User: The target is a BlaI/MecI/CopY family transcriptional regulator from Acidobacteriota.

Target sequence: MSKEKDMLTDAELEIMQVIWEKGKATVRDVYETLNERRKVAYTTVLTMMKLLEHKGFLSRDDSERTHVYRPRRQRQRVVSAMVNDFVERVFQGASRPLLMHLIEENDLSAEEIDQLAELARRKKQ

Starting minibinder sequence: EETLEELADLQIDELFELKYEASDRFYDRREEAGMSDEEIAEARLEIWESVLAAFVERFDEAFEEGDEEKFEREYEAVRDLLLERFSQ

Structure prediction before any mutation:
């Protein structure tokens, strides 16, 4: 359909990070964990977890009265996709002149430049 | 509390089901009007996000007051909003 289905917003990624760390979680588990860091409404977490399930990022176990969610996608694969998308935007959009300027002004090492070039080459493949 | 959490869980599942059921005519009308599949999908997503935002707001109000009966009335309002928006 479209590649929007494979990308996460910042808030969705925050929820996925909690669930990846725990291996499985209820909505209440995620809600309580996020509220250790910042205020978030219970229903916001609930709706986002159901959206993540609908998008294929979570699976829900309905065998219990309280639903338990597990990741359906590996953290490494999701993060790599997001990194690749970011690199593509940097190297194709208006950011290329800025990137070259930062390289020149900050004396990036040959290794750092090679890392950026490798990321860009992976994107084009 | 816990009862409101379980009720909200069931009600959101019902909203997902209603969205699925309401979507066919929504797509047909926009397709007949010449909208592309991508434009229709974006319009559907915008409506759905606004419905979920309304649900979250109304739940938070009822939860702060501890009023399960108010929450059920507010759910009915959100369900009606969903059906009205998808009927356009």
């Amino acid at each position: 359909m479209s590649k929007e289905k494979d990308m996460l917003t910042d808030a969705e990624l925050e929820i996925m990070q909690v669930i990846w760390e725990k291996g499985k979680a209820t909505v209440r588990d995620v809600y309580e964990t996020l509220n250790e860091r910042r205020k978030v409404a219970y229903t916001t977490v609930l709706t986002m977890m159901k959206l993540l399930e609908h998008k294929g990022f979570l699976s829900r176990d309905d065998s219990e009265r309280t639903h338990v969610y597990r990741p359906r996608r590996q953290r490494q694969r999701v993060v790599s996709a997001m990194v690749n998308d970011f690199v593509e935007r940097v190297f194709q959009g208006a950011s290329r002149p800025l990137l070259m300027h930062l390289i020149e002004e900050n004396d990036l090492s040959a290794e750092e430049i090679d890392q950026l070039a490798e990321l860009a080459r992976r994107k084009k493949q | 509390e816990e009862t409101l959490e379980e009720l909200a869980d069931l009600q959101i599942d019902e909203l997902f089901e209603l969205k699925y059921e309401a979507s066919d005519r929504f797509y047909d009308r926009r397709e007949e009007a010449g909208m592309s599949d991508e434009e229709i999908a974006e319009a559907r997503l915008e409506i759905w996000e606004s419905v979920l935002a309304a649900f979250v707001e109304r739940f938070d109000e009822a939860f702060e007051e501890g009023d399960e009966e108010k929450f059920e009335r507010e759910y009915e309002a959100v369900r009606d909003l969903l059906l009205e928006r998808f009927s356009q």

Expert: All structures and outcomes here are computed predictions, and none has been tested in an experiment.

User: The first mutant changes the binder's Tyr20 to Asp and Asp37 to Glu. Neither original residue has a steady contact with the target. What happens?

Expert: Predicted affinity is higher, and this mutant becomes the template for further mutations. Neither new side chain holds a contact either, so the interface doesn't explain the gain, and neither mutation can be credited alone.

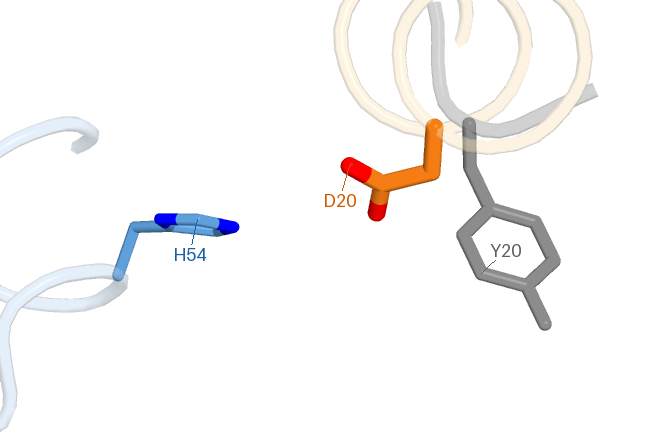
Tyr20 to Asp near the target's His54, with the old side chain in gray, the new one in orange and target residues in blue. Dashes in these pictures mark polar contacts in a single prediction; the text goes by what most predictions agree on, which may be fewer bonds.

User: What about Asp13 to Glu with Phe55 to Leu? Asp13 forms salt bridges with the target's Lys50 and Arg60, while Phe55 grazes its Thr43.

Expert: The pair is computed to be very unfavorable, so the template stays. No reliable bound arrangement emerges. Glutamate keeps the charge but may place it too far out for both bridges, or losing the Phe55 ring may unsettle the binder.

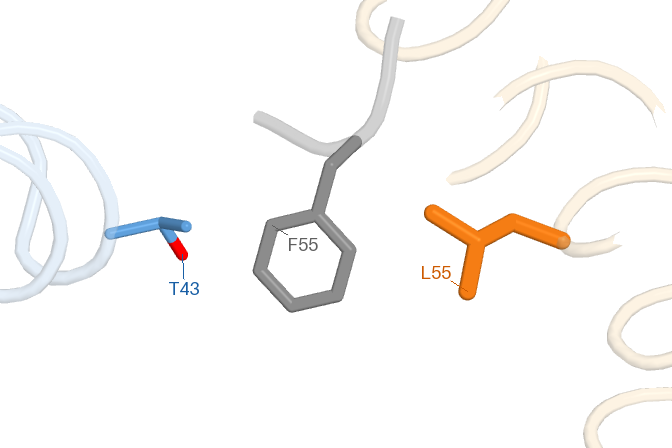
Phe55 to Leu beside the target's Thr43, with the mutant laid onto the template's pose.

User: The binder's Glu5 makes a salt bridge with the target's Arg28 and rests against its Tyr42. How does Glu5 to Thr fare alongside Lys19 to Arg, where the lysine only brushes the target's His54?

Expert: This mutant is predicted to bind much worse and is dropped. Its placement on the target is uncertain. Threonine is short and uncharged, making the loss of the Arg28 bridge a plausible cause, though Arg19 could contribute.

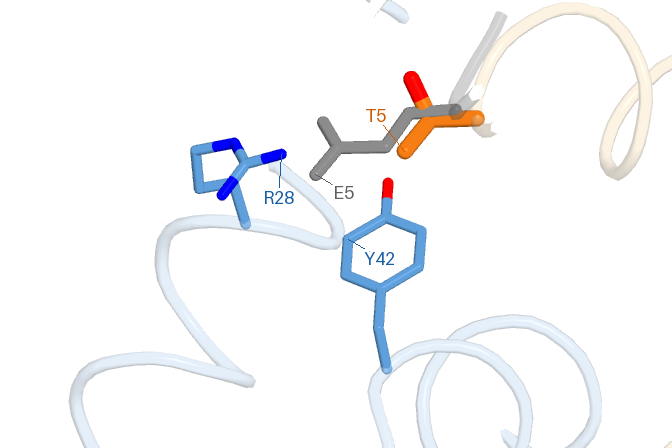
Glu5 to Thr, shown with the target's Arg28 and Tyr42.

User: Suppose Ile12 goes to Lys and Phe59 to Val. Ile12 lies against the target's Leu46 and Lys50, and Phe59 against its Thr43.

Expert: Predicted affinity is far lower, and neither mutation is kept. There is no trustworthy pose to inspect. Lys12 would put a positive charge beside a leucine and another lysine, probably a poor match, but its effect can't be separated from that of Val59.

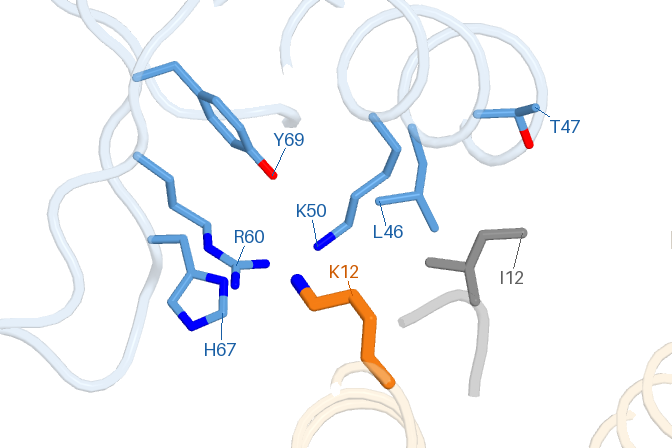
Ile12 to Lys, laid onto the template's pose, among the target's Leu46, Thr47, Lys50, Arg60, His67 and Tyr69.

User: And Glu5 to Asp alone, at the position that meets the target's Arg28 and Tyr42?

Expert: It is computed to be strongly unfavorable, leaving the template unchanged. The binder again lacks a dependable placement. Aspartate retains the charge but is one carbon shorter, which suggests that reach matters. Both aspartate and threonine may be too short to lie along Tyr42 and meet Arg28.

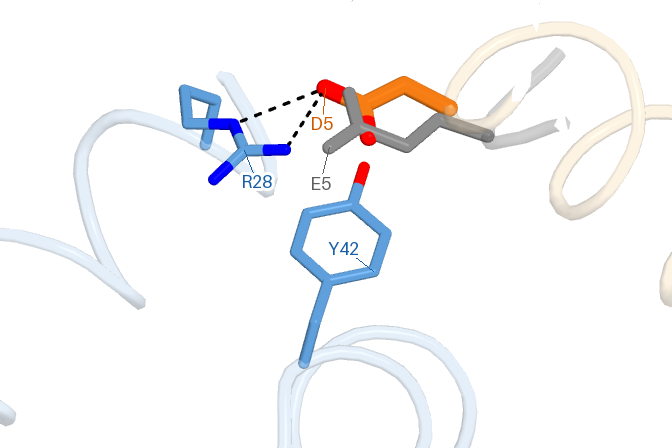
Glu5 to Asp, shown with the target's Arg28 and Tyr42.

User: On the binder's second helix, Leu52 sits against the target's Thr47 and Leu51. What does Leu52 to Thr do?

Expert: Predicted affinity is about the same, and the template keeps leucine. Threonine makes no lasting contact with the target, so this hydrophobic packing seems to contribute little.

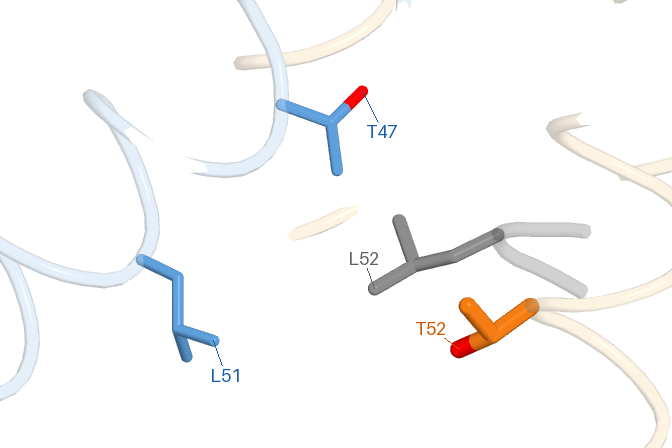
Leu52 to Thr near the target's Thr47 and Leu51.

User: How about Phe59 to Gln by itself, replacing the ring that leans on the target's Thr43?

Expert: The mutant is predicted to bind far worse and is set aside. No convincing complex is modelled, so the cause is unclear. A long, flexible polar side chain may fit poorly here, either against Thr43 or within the binder's own fold.

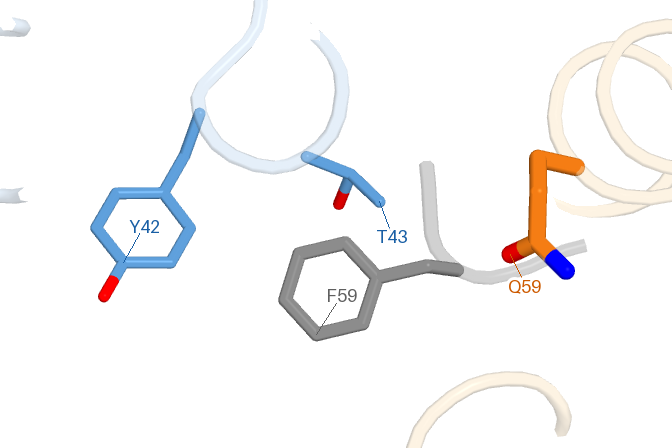
Phe59 to Gln, laid onto the template's pose, with the target's Tyr42 and Thr43.

User: Leu45, also on the binder's second helix, has no regular contact with the target. What comes of Leu45 to Ser?

Expert: This mutation is computed to be favorable and joins the template. Ser45 makes glancing contact with the target's Glu4. A small hydroxyl may suit that acidic neighbor, but so faint a contact hardly accounts for the gain.

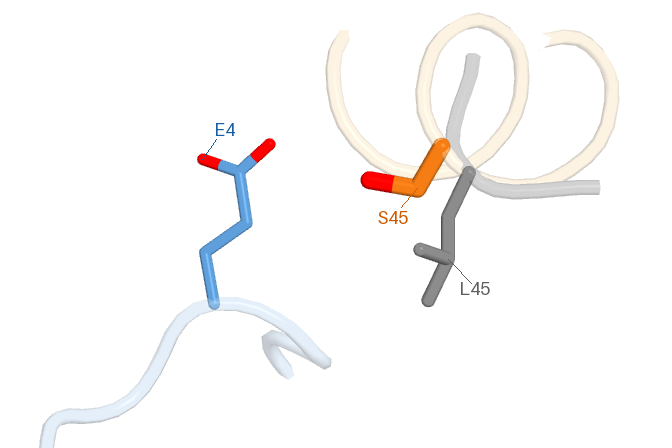
Leu45 to Ser near the target's Glu4.

User: Next is Ala8 to Phe with Phe59 to Tyr. In this template, Ala8 just reaches the target's Leu46, and Phe59 just reaches its Thr43.

Expert: Predicted affinity is much lower, and the pair is discarded. Phe8 packs against Leu46, Tyr59 against Thr43, and the binder's Val56 against the target's Thr47. However, the binder loses its salt bridges from Glu5 to Arg28 and from Asp13 to Arg60, plus the hydrogen bond from Asp9 to His67. The added bulk, from either mutation or both, probably shifts the first helix away from these partners.

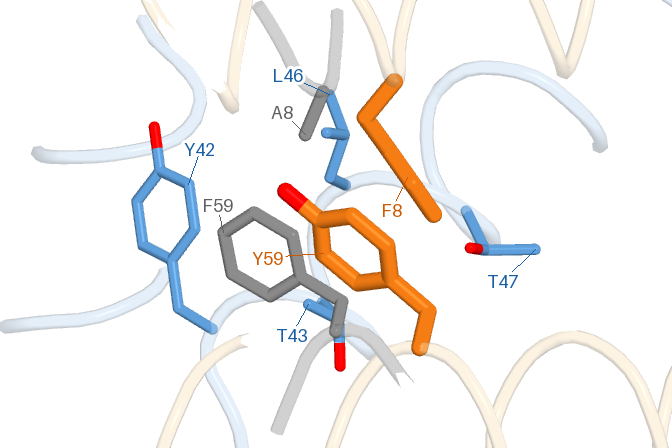
Ala8 to Phe and Phe59 to Tyr, with the target's Tyr42, Thr43, Leu46 and Thr47.

User: The binder's Asp60 hydrogen-bonds to the target's Thr43. What is the prediction for Asp60 to Glu?

Expert: The change is computed to be roughly neutral, so aspartate stays. Glu60 rests on the target's Ala41 instead. Either the new contact offsets the lost bond or neither matters much.

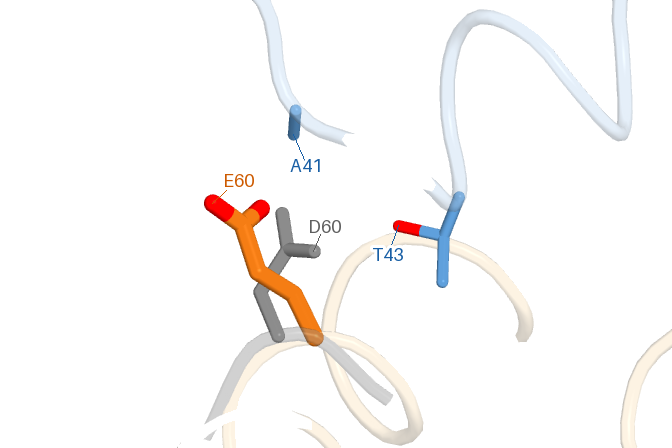
Asp60 to Glu, with the target's Ala41 and Thr43.

User: What about Phe16 to Thr? The binder's ring lies across the target's Lys50, Leu51 and His54.

Expert: That mutant is predicted to bind much worse, and Phe16 is retained. Thr16 holds no contact with the target, and new packing between the binder's Val56 and the target's Thr47 doesn't compensate. The patch formed by a lysine's carbon chain, a leucine and a histidine ring likely needs a broad hydrophobic side chain to cover it.

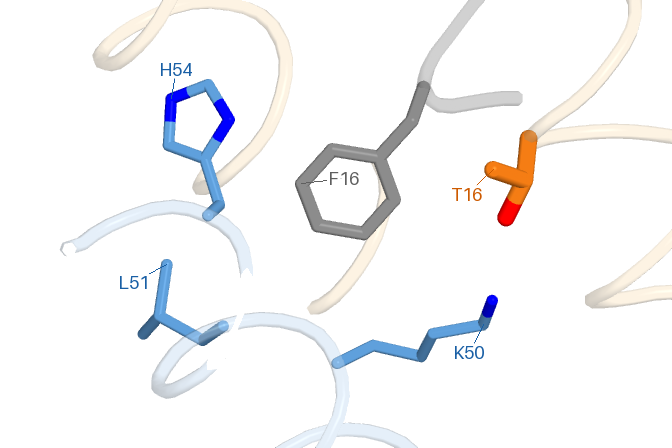
Phe16 to Thr, facing the target's Lys50, Leu51 and His54.

User: Glu2, in the loop at the binder's start, skims the target's Arg65. How does Glu2 to Ala do?

Expert: Predicted affinity is essentially unchanged, and the mutation isn't adopted. Ala2 has no steady contact, suggesting that the glutamate's passing approach to Arg65 is dispensable.

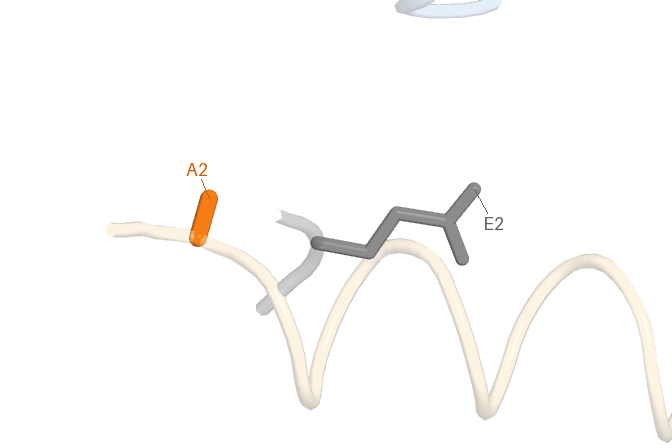
Glu2 to Ala, with the template laid onto the mutant's pose and no target residue close enough to draw.

User: The binder's Asp9 packs against the target's Leu46, forms a salt bridge with its Lys50 and hydrogen-bonds to its His67. What happens with Asp9 to Ser?

Expert: It is computed to be unfavorable, so the template stands. Ser9 manages only a hydrogen bond to Lys50, and the binder's Asp60 loses its bond to the target's Thr43. Serine is probably too small to fill this site and reach Leu46.

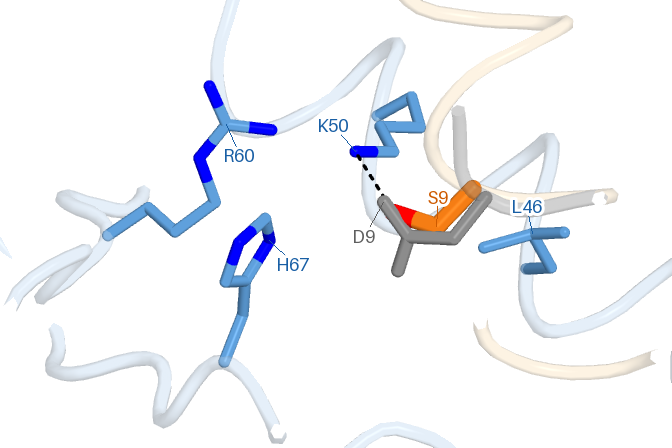
Asp9 to Ser among the target's Leu46, Lys50, Arg60 and His67.

User: And Phe59 to Thr, where the ring has only light contact with the target's Thr43?

Expert: This mutant is predicted to bind better and becomes the template. Thr59 touches Thr43 just as lightly, and the bond from the binder's Asp60 to Thr43 disappears, so the contacts don't explain the gain. A compact polar residue may fit where the longer glutamine doesn't. The similarly sized valine was tried only with Lys12, so it offers no clean comparison.

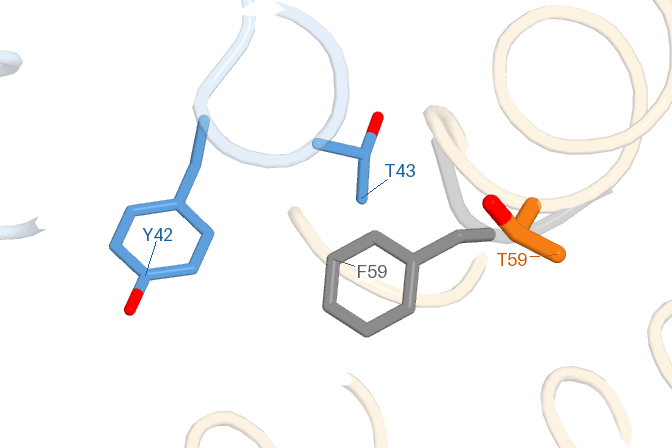
Phe59 to Thr beside the target's Tyr42 and Thr43.

User: The binder's Val56 rests on the target's Thr44. What does Val56 to Pro give?

Expert: Predicted affinity stays about level, and the template keeps valine. Pro56 contacts both Thr43 and Thr44, while the binder's Asp60 settles against the target's Ala41. Proline often strains a helix, so the extra packing may simply balance that cost.

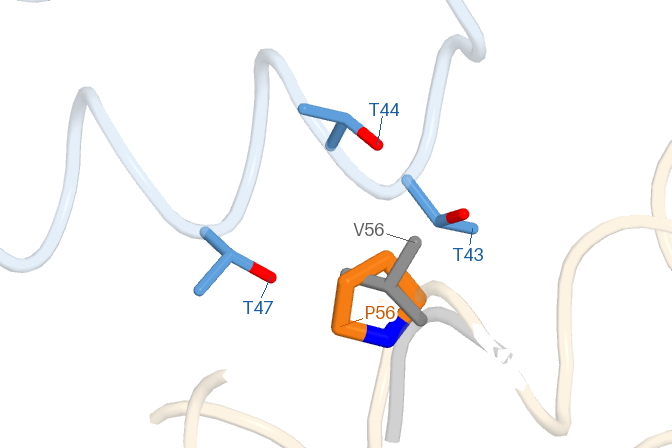
Val56 to Pro, with the target's Thr43, Thr44 and Thr47.

User: Consider Phe55 to Met with Phe63 to Leu. Phe55 now packs against the target's Thr43, and Phe63 against both its Tyr42 and Thr43.

Expert: Together they are computed to be highly unfavorable and are not carried forward. The binder takes a different pose, with Met55 and Leu63 scarcely reaching those residues. The rings may provide a firm surface for this end of the target helix, or support the binder's fold. Their separate roles remain unresolved.

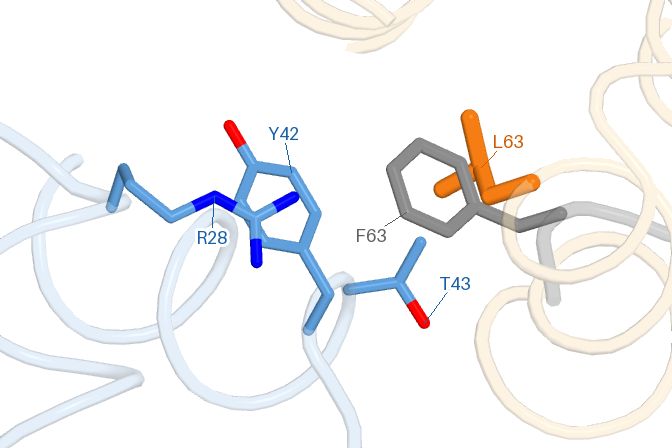
Phe63 to Leu, with the target's Arg28, Tyr42 and Thr43.

User: What about Asp9 to Gln combined with Val56 to Pro? In this template, Asp9 has its salt bridge to the target's Lys50 and hydrogen bond to its His67, and Val56 contacts its Thr44.

Expert: Predicted affinity is higher, and both mutations enter the template. Gln9 gives up those polar links and packs against the target's Leu46. Pro56 again covers Thr43 and Thr44, with the binder's Asp60 on the target's Ala41. Since proline alone made little difference, the gain likely comes from glutamine or from the combination. Taken with the serine result, this suggests that reaching Leu46 matters more at position 9 than carrying a charge.

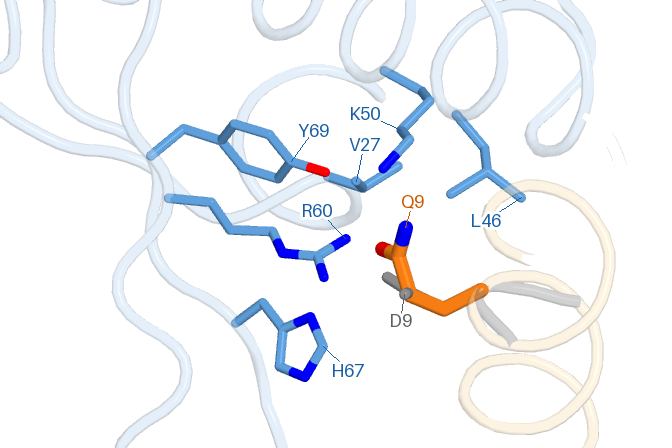
Asp9 to Gln among the target's Val27, Leu46, Lys50, Arg60, His67 and Tyr69.

User: Which design is best overall, and what does this target want from a binder?

Expert: The best is that last mutant, which carries Asp9 to Gln, Tyr20 to Asp, Asp37 to Glu, Leu45 to Ser, Val56 to Pro and Phe59 to Thr. It is predicted to bind far better than the starting design, with a confidently modelled interface.

Final sequence: EETLEELAQLQIDELFELKDEASDRFYDRREEAGMSEEEIAEARSEIWESVLAAFPERTDEAFEEGDEEKFEREYEAVRDLLLERFSQ

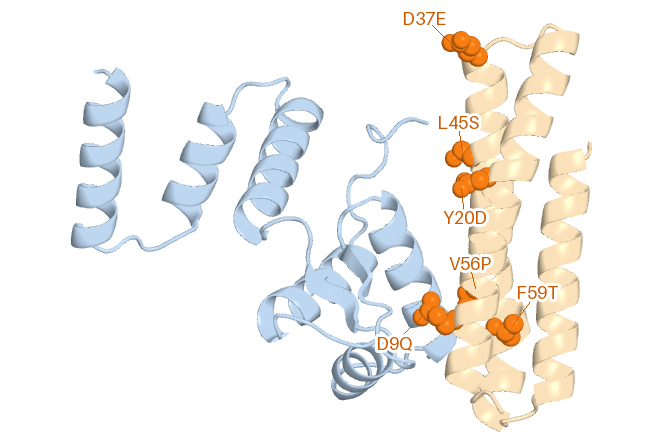
The whole final complex, with the target in pale blue, the binder in pale orange and the side chains that differ from the start as orange spheres.

The predictions favor a first helix that combines acidic and hydrophobic side chains. The clearest needs are a full-length glutamate at binder position 5, reaching the target's Arg28 and Tyr42, and a broad ring at 16, covering its Lys50, Leu51 and His54. Position 9 does best with glutamine against the target's Leu46, seen alongside Pro56. The best design also keeps Ile12 on the target's Leu46, Thr47 and Lys50, Asp13 paired with its Lys50 and Arg60, and Glu6 paired with its Arg65, though none of these three was changed alone.

On the second helix, the predictions favor serine at 45, threonine at 59 and keeping the Phe55 and Phe63 rings near the target's Tyr42 and Thr43. Binder positions 2, 52, 56 and 60 tolerate the substitutions tried.

They argue against shortening Glu5, shrinking Phe16, and placing serine at 9 or glutamine at 59. On the weaker evidence of paired mutations, they also discourage a positive charge at 12, a longer acid at 13, and added bulk at 8 and 59 that costs the first helix its salt bridges.